# Mutating a helical minibinder against sigma-24

A tyrosine stands out on one helix of the target, RNA polymerase subunit sigma-24 from the Parcubacteria group. Its ring borders a patch of phenylalanine and isoleucine side chains, surrounded by glutamines and acidic residues.

The target sequence, which may be one domain of the protein: MDTTDEDIVQRVQSGDTEAFALLIELYEKKITRYANKFLYNYQDREDAVQDVFIKAYQNIQSFRSGERFSPWIYRIAHNTFLNVVRKQSREKVSFFDTDQLFGANIPDEHEKELREQHWDREVLDQCLEKLDVKYREVLVLFYFEEKDYNEISEIMRIPKATVGVRLRRGRERIKKIYDETNKNI

The starting binder, 66 residues long: MKKKDDFDKKEIKKLMKELRKLFRKFRKKYKKSFKNGDDDDDDVRKAFIKLRLYFAKLYDDLKKAL

Predicted starting complex, target first:
Amino acid sequence: MDTTDEDIVQRVQSGDTEAFALLIELYEKKITRYANKFLYNYQDREDAVQDVFIKAYQNIQSFRSGERFSPWIYRIAHNTFLNVVRKQSREKVSFFDTDQLFGANIPDEHEKELREQHWDREVLDQCLEKLDVKYREVLVLFYFEEKDYNEISEIMRIPKATVGVRLRRGRERIKKIYDETNKNI
Amino acid sequence: MKKKDDFDKKEIKKLMKELRKLFRKFRKKYKKSFKNGDDDDDDVRKAFIKLRLYFAKLYDDLKKAL
């Protein structure tokens, strides 16, 4: 019988703290990839990865039965990495920026998500380092960490409509960056 | 009986910084070894995962002491 992430969490919550090593084994590469792609050119990325696991361990008792562990630990990663951005960058990350659609027409997020899953990861990977941080994270979560709109909304604590808007604008910015990098060749 | 709280807190934070430095050095050596071989030594990989766990436990204990 295969053990789920949530079964391992229950073991840790019950006092088997050594079992947390299994969660580290499952998530270390994923969280490191997320840090490396989101925090390109930021210092202390390895410290941030370790802080994710420290915070997950410290807060493991707050994980509720019936929740999914993957979005839970990714939300810790999001908060941790956002703190790195805020401390080391002049870029501002706003919860209430102009990308939100207040009372506007809310598109069918499921249909948009299916059409957008086929974006070229190779193009995105080449251009990520030049992309504004708020668009970079949502694209990393969607295309590399394979989170859906609902999961990204939960991880970043933004409305699903905002996820869709940022993905669309992020791809538009990537296309401009790619065209500028490859023009006249 | 106890020493001043500010001194103890300062020493705990210093220890946490030194542990981060050591962990960072070990990780850099581990990445170098990985690039030189197709497969990492499974024992080395598992030891690194255990180091992450024990650092997390130590930080939790230290935070509770603050």

That tyrosine is the target's Y57. The binder's second helix lies against it and the nonpolar patch, while its first helix faces the target's E46, D47, Q50 and D51. Every structure and effect described here comes from computational prediction, with nothing measured. Each variant is made from, and compared with, the best design so far, called the incumbent.

## Variant 1: R52Y

The binder's R52, on helix 2, rests against the target's I24 and E28, forming a salt bridge with E28 and hydrogen bonds with Q50. R52Y is computed to be strongly unfavorable. The variant cannot be placed reliably on the target, so it offers no new contacts to interpret. The starting design may depend on the arginine's polar bonds to hold its position.

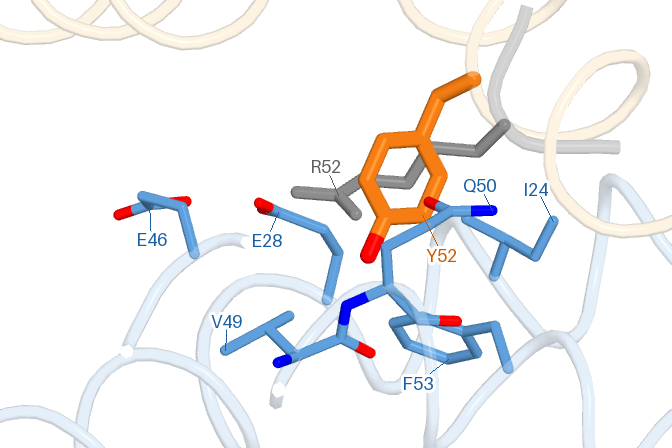
R52Y is laid onto the earlier design's pose, with the old side chain gray, the new one orange, and target residues including I24, E28 and Q50 blue. In every panel, a dashed line is a polar contact in that particular model; the text goes by what most predictions agree on, which may be fewer bonds.

## Variant 2: R27N and R52Y

R52Y now comes with R27N, which replaces a helix 1 arginine paired with the target's E46. Computed binding goes down sharply, again with no dependable binding geometry. Both mutations remove positive charge facing an acidic surface, but R52Y alone already causes a large loss, so the effect of R27N is unclear.

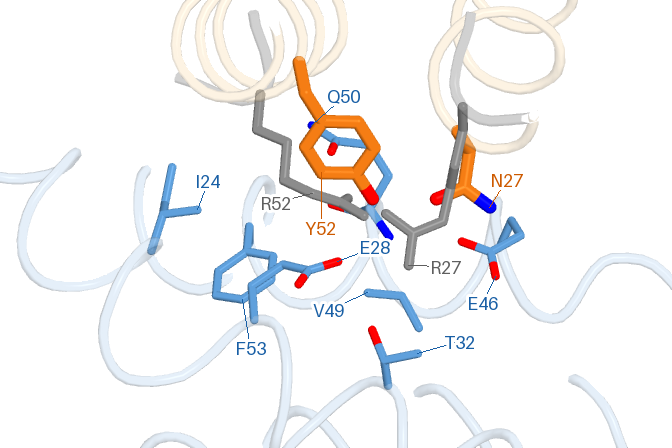
R52Y and R27N are overlaid on the earlier pose, near target residues E28, E46 and Q50.

## Variant 3: D42E and A56V

On helix 2, D42E lengthens a residue with no lasting target contact, and A56V enlarges one that touches the target's I54 and Y57. The modelled interaction gets stronger, and this variant becomes the incumbent.

The binder's E42 still has no regular partner, while V56 keeps the alanine's contacts and also reaches the target's F53. Better filling of the nonpolar patch is the likely explanation, although neither mutation is tested alone.

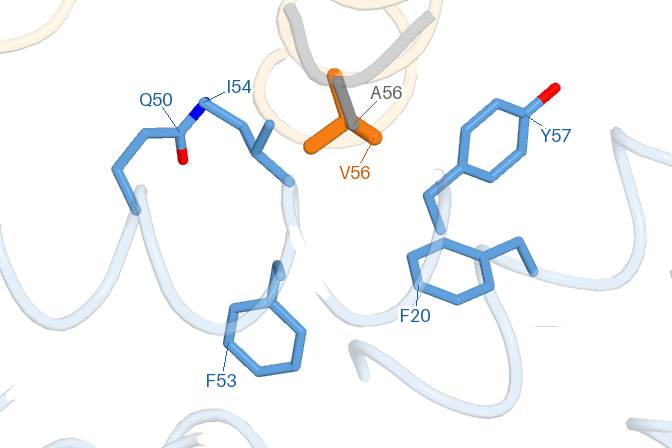
A56V is shown with target residues F53, I54 and Y57.

## Variant 4: R20Y and F48Y

R20Y replaces a helix 1 arginine that forms a salt bridge with the target's D51, and F48Y adds a hydroxyl to a helix 2 ring that grazes the target's E28. The pair is predicted to be highly deleterious. No trustworthy arrangement of the complex emerges, so the lost charge and the added hydroxyl both remain possible causes.

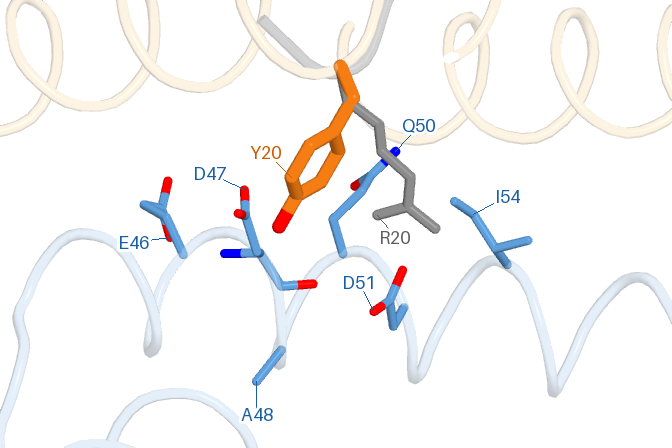
R20Y is superimposed on the earlier pose beside target residues D47, Q50 and D51.

## Variant 5: F23A and D39I

F23A removes a helix 1 ring lying against the target's Q50, while D39I changes a loop residue that brushes the target's K29. Computed binding goes down. Neither new side chain holds a contact, and the binder sits differently on the target. The ring may help seat helix 1, though the loop mutation could also contribute.

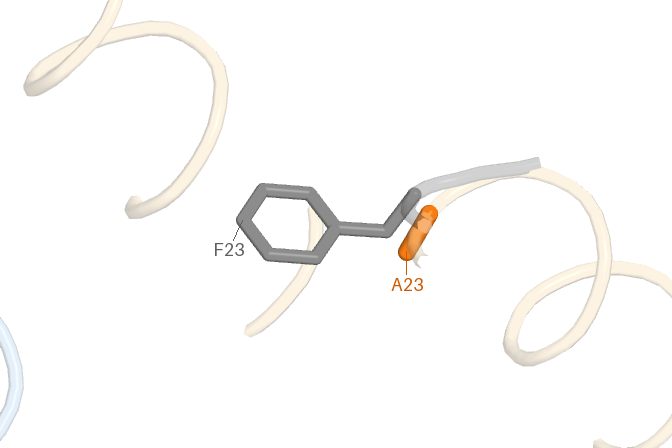
F23A is shown with the old binder laid onto the new pose and no target residue close enough to draw.

## Variant 6: F23M and R27L

In the incumbent, F23 touches the target's Q50, and R27 pairs with the target's E28 while leaning on E46. Together, F23M and R27L are predicted to be neutral, and the incumbent stays.

M23 preserves the packing against Q50, whereas L27 only skims E46 and Q50. The binder's K31 now meets E46, which may offset the loss of the arginine.

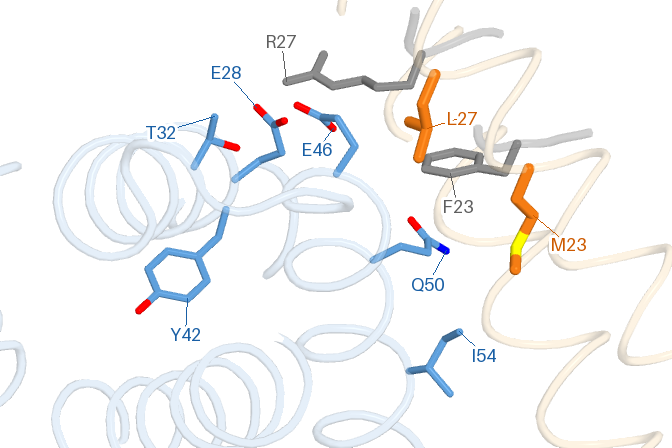
R27L and F23M appear with target residues E28, E46 and Q50.

## Variant 7: R52Y

R52Y is now made in the incumbent carrying D42E and A56V. Here R52 lies against the target's I24, Q50 and F53, with a salt bridge to E28 and a hydrogen bond to Q50. The mutation is computed to be favorable and is carried forward.

Y52 packs against I24, E28 and F53, and the binder's R24 gains contact with the target's E46. The mutation that was so damaging in variant 1 thus helps in a new background. Perhaps V56, which also touches F53, steadies helix 2 enough for ring packing to replace polar bonds. A mutation's effect can depend on the sequence around it.

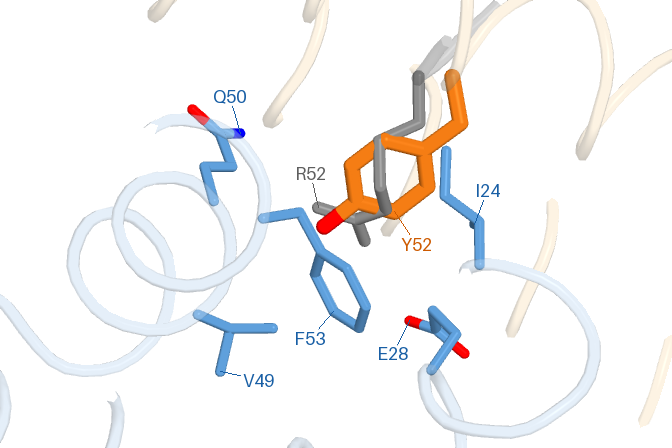
R52Y is shown among target residues I24, E28, Q50 and F53.

## Variant 8: R20K and D60V

R20K keeps the positive charge opposite the target's D51. D60V replaces a helix 2 aspartate that touches the target's Y57 and Q58 and hydrogen bonds to the latter. Computed binding goes up, and both mutations join the incumbent.

K20 retains the salt bridge and adds packing and a backbone hydrogen bond with the target's Q50, while the binder's R24 reaches the target's Y42. V60 still touches Y57 and Q58, plausibly avoiding the cost of partly burying a charge beside an aromatic ring. Either mutation, or both, could account for the gain.

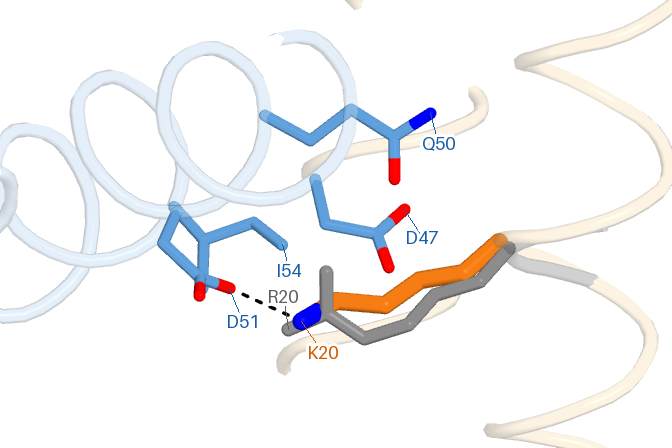
R20K is drawn with target residues D47, Q50, D51 and I54.

## Variant 9: Y54Q and K63R

On helix 2, Y54 makes only glancing contact with the target's E18, and K63 rests on the target's Q58. Combining Y54Q and K63R is predicted to be harmless but brings no gain, so neither is kept. Q54 remains marginal, R63 hydrogen bonds to Q58, and the binder's K57 adds packing against the target's T17. Both mutated positions seem peripheral enough to accept these polar replacements.

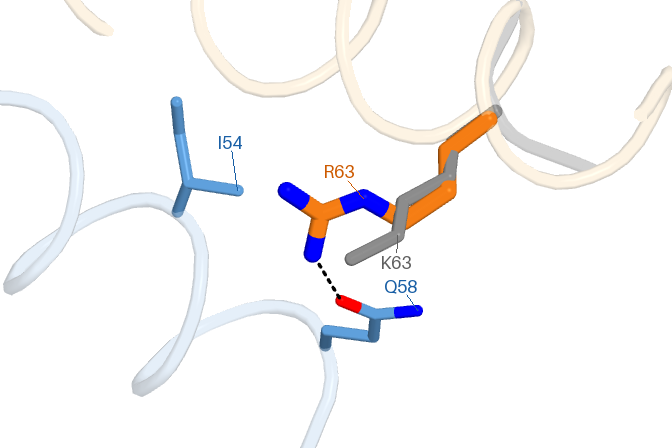
K63R appears beside target residues I54 and Q58.

## Variant 10: Y52Q and K57E

Y52Q removes the ring that meets the target's I24, E28 and F53. K57E reverses the charge of a helix 2 lysine that pairs with the target's E18, hydrogen bonds to T17 and lies along Y57. The modelled interaction gets weaker.

Q52 touches only I24. E57 keeps T17 and Y57 but loses the salt bridge, and the binder's K20 lets go of the target's Q50. Reduced packing and an acid placed near E18 are both plausible costs.

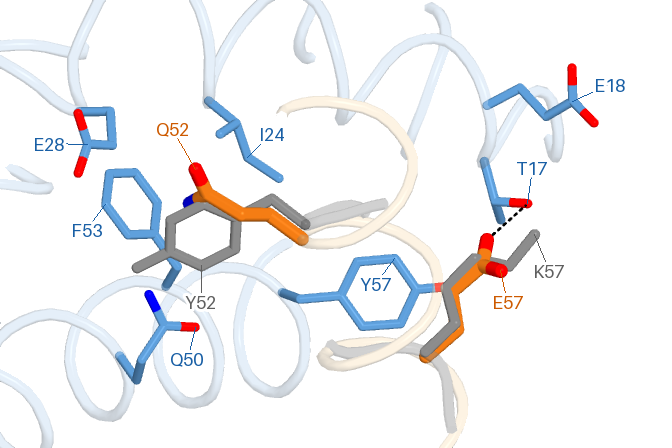
Y52Q and K57E are shown with target residues T17, E18, I24, F53 and Y57.

## Variant 11: F23D and K63F

F23D puts an acid in place of the ring on the target's Q50, and K63F puts a ring in place of the lysine on the target's Q58. This combination is predicted to be very harmful.

D23 hydrogen bonds to Q50, and F63 hardly reaches Q58. The binder's K20 loses its packing on Q50, and R24 loses the target's Y42 and Q43. These losses suggest that helix 1 loosens despite the new hydrogen bond.

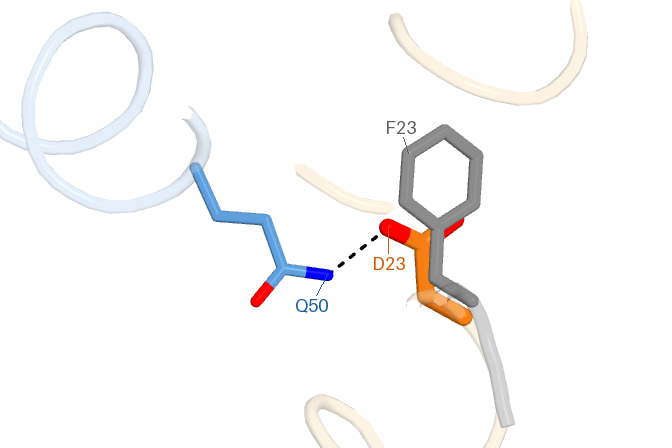
F23D is shown next to the target's Q50.

## Variant 12: F23P and L53D

F23P again changes the binder residue on the target's Q50, while L53D replaces a helix 2 leucine nestled against the target's E18, F20 and A21. The pair is computed to be unfavorable.

P23 still touches Q50. D53 hydrogen bonds to the backbone of A21 and contacts A21 and I24, but leaves E18 and F20. Proline tends to disrupt helices, and aspartate is a poor match for a partly nonpolar, acidic surface, so either may be responsible.

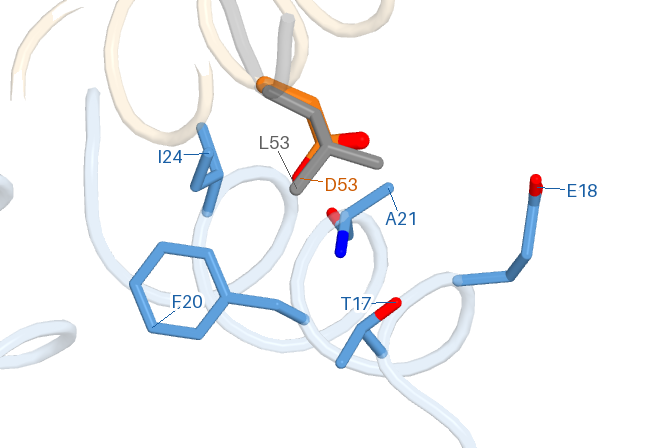
L53D is drawn among target residues E18, F20, A21 and I24.

## Variant 13: K20F and V56I

The binder's K20 engages the target's Q50 and D51, and V56 sits on the target's F53, I54 and Y57. With K20F and V56I, computed binding is essentially unchanged, and the incumbent stays.

F20 gives up the salt bridge but spreads over the target's D47, Q50, D51 and I54, while I56 adds the target's I24. Extra packing may compensate for the lost charge pair, which is evidently dispensable in this variant.

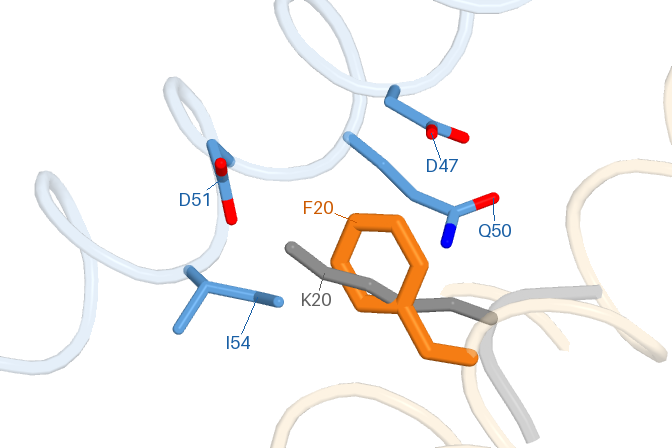
K20F appears with target residues D47, Q50, D51 and I54.

## Variant 14: F55W and V56M

F55W enlarges a helix 2 ring touching the target's Q50 and I54, and V56M lengthens its neighbor on the F53, I54 and Y57 patch. The result is predicted to be deleterious. Both residues keep their partners and M56 also reaches the target's F20, but the binder's K20 loses its backbone hydrogen bond to Q50. The added bulk may shift the binder, so touching more residues need not mean a better fit.

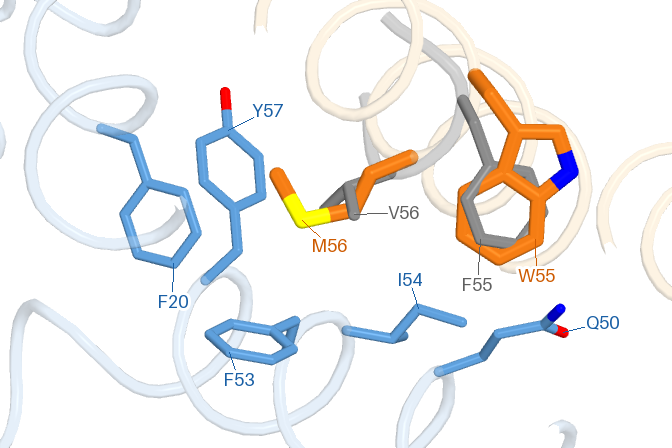
V56M and F55W are shown with target residues F20, Q50, F53, I54 and Y57.

## Variant 15: K63R

K63R alone changes the lysine resting on the target's Q58. The modelled interaction stays about as strong, and the mutation is not kept. R63 hydrogen bonds to Q58, as in variant 9. A bond at the rim probably earns little because water can satisfy the same groups.

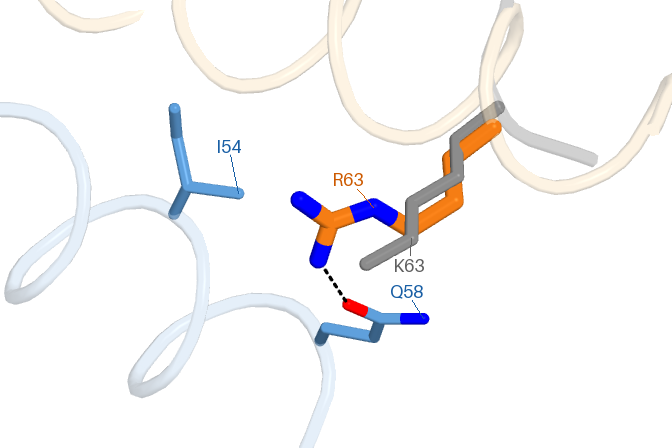
K63R is drawn near target residues I54 and Q58.

## Variant 16: V56Y and K63T

V56Y introduces a large ring where valine meets the target's F53, I54 and Y57, and K63T shortens the residue on the target's Q58. Computed binding goes down steeply.

Y56 touches the target's I24, F53 and I54 but loses Y57, and T63 scarcely meets Q58. The binder's K20 also loses the target's Q50. Tyrosine is probably too large for this space, though K63T may share the cost.

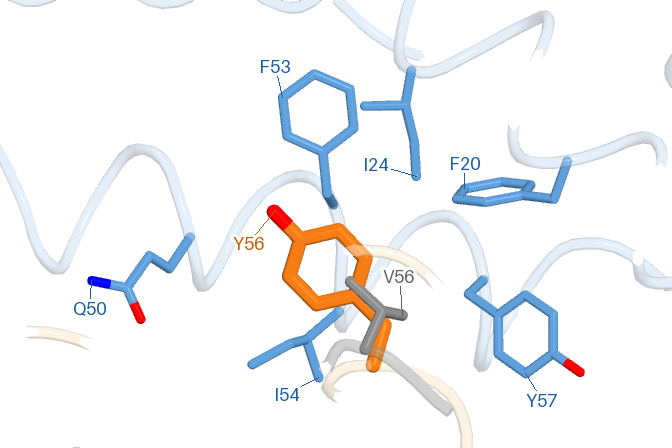
V56Y is shown among target residues I24, F53, I54 and Y57.

## Variant 17: Y52K and K57F

Y52K replaces the ring on the target's I24, E28 and F53, and K57F replaces the lysine engaging the target's T17, E18 and Y57. The exchange is predicted to be harmful.

K52 forms a salt bridge with E28 and keeps I24 but loses F53. F57 touches the lysine's former partners without its polar bonds. As in variant 10, contact with F53 and the salt bridge to E18 vanish together, so their contributions cannot be separated.

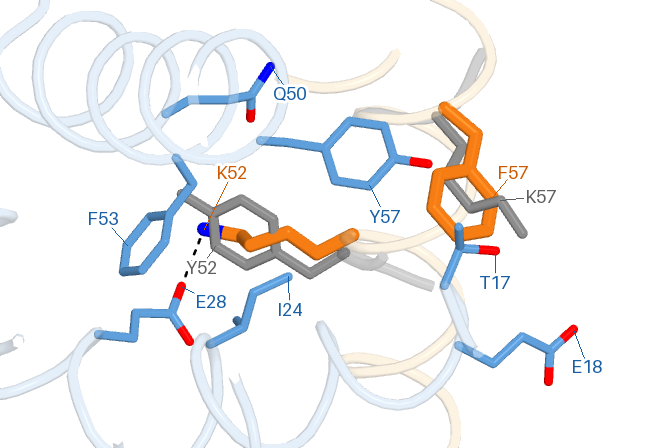
Y52K and K57F appear with target residues T17, E18, E28, F53 and Y57.

## Variant 18: R45Y

R45Y replaces a helix 2 arginine paired with the target's E25. The mutation is predicted to be neutral, leaving the incumbent in place. Y45 rests against the target's K29 instead, suggesting that the salt bridge contributes little or that the new packing makes up for it.

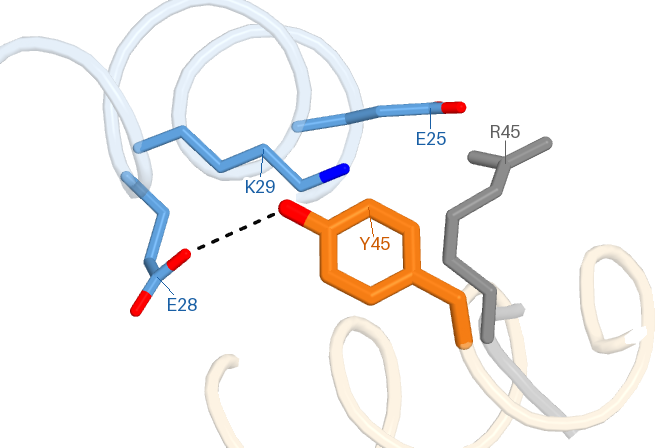
R45Y is shown with target residues E25, E28 and K29.

## The final design and what the target wants

The best design is variant 8, carrying R20K, D42E, R52Y, A56V and D60V. Its predicted binding is far stronger than that of the starting design, and its interface is modelled with confidence.

Its sequence: MKKKDDFDKKEIKKLMKELKKLFRKFRKKYKKSFKNGDDDDEDVRKAFIKLYLYFVKLYVDLKKAL

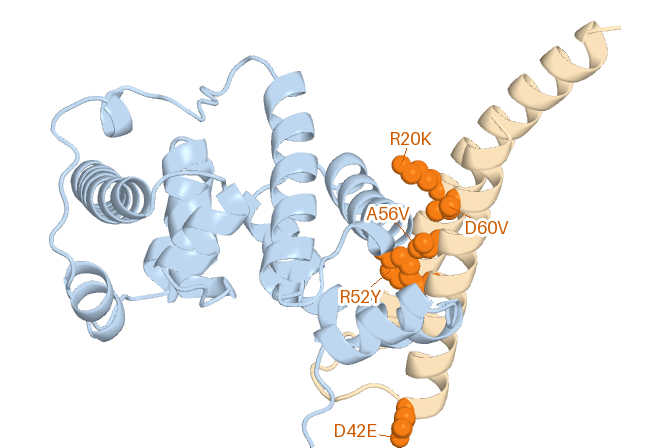
The whole final complex shows the target in pale blue and the binder in pale orange, with side chains that differ from the start as orange spheres.

The predictions favor a closely fitted nonpolar face on helix 2, with binder residues I49, Y52, L53, F55, V56, Y59 and V60 covering the target's F20, A21, I24, F53, I54 and Y57. Binder position 56 appears to suit valine or isoleucine. Tyrosine is favored at 52, but only once D42E and A56V are present.

Around this core, the favored design sets positive side chains against target acids: K20 with D51, R24 with D47, R27 with E28 and E46, and K57 with E18. The charges at binder positions 20, 27 and 45 can be traded away in variants that gain other contacts. Position 23 appears to need a sizable nonpolar residue, phenylalanine or methionine, against the target's Q50, while 63 accepts lysine or arginine.

The predictions disfavor variants that crowd binder positions 55 and 56, put acids at 53 or 57, replace Y52 and K57 together, or place alanine, aspartate or proline at 23. These warnings come from paired mutations, so they apply most firmly to the combinations tried.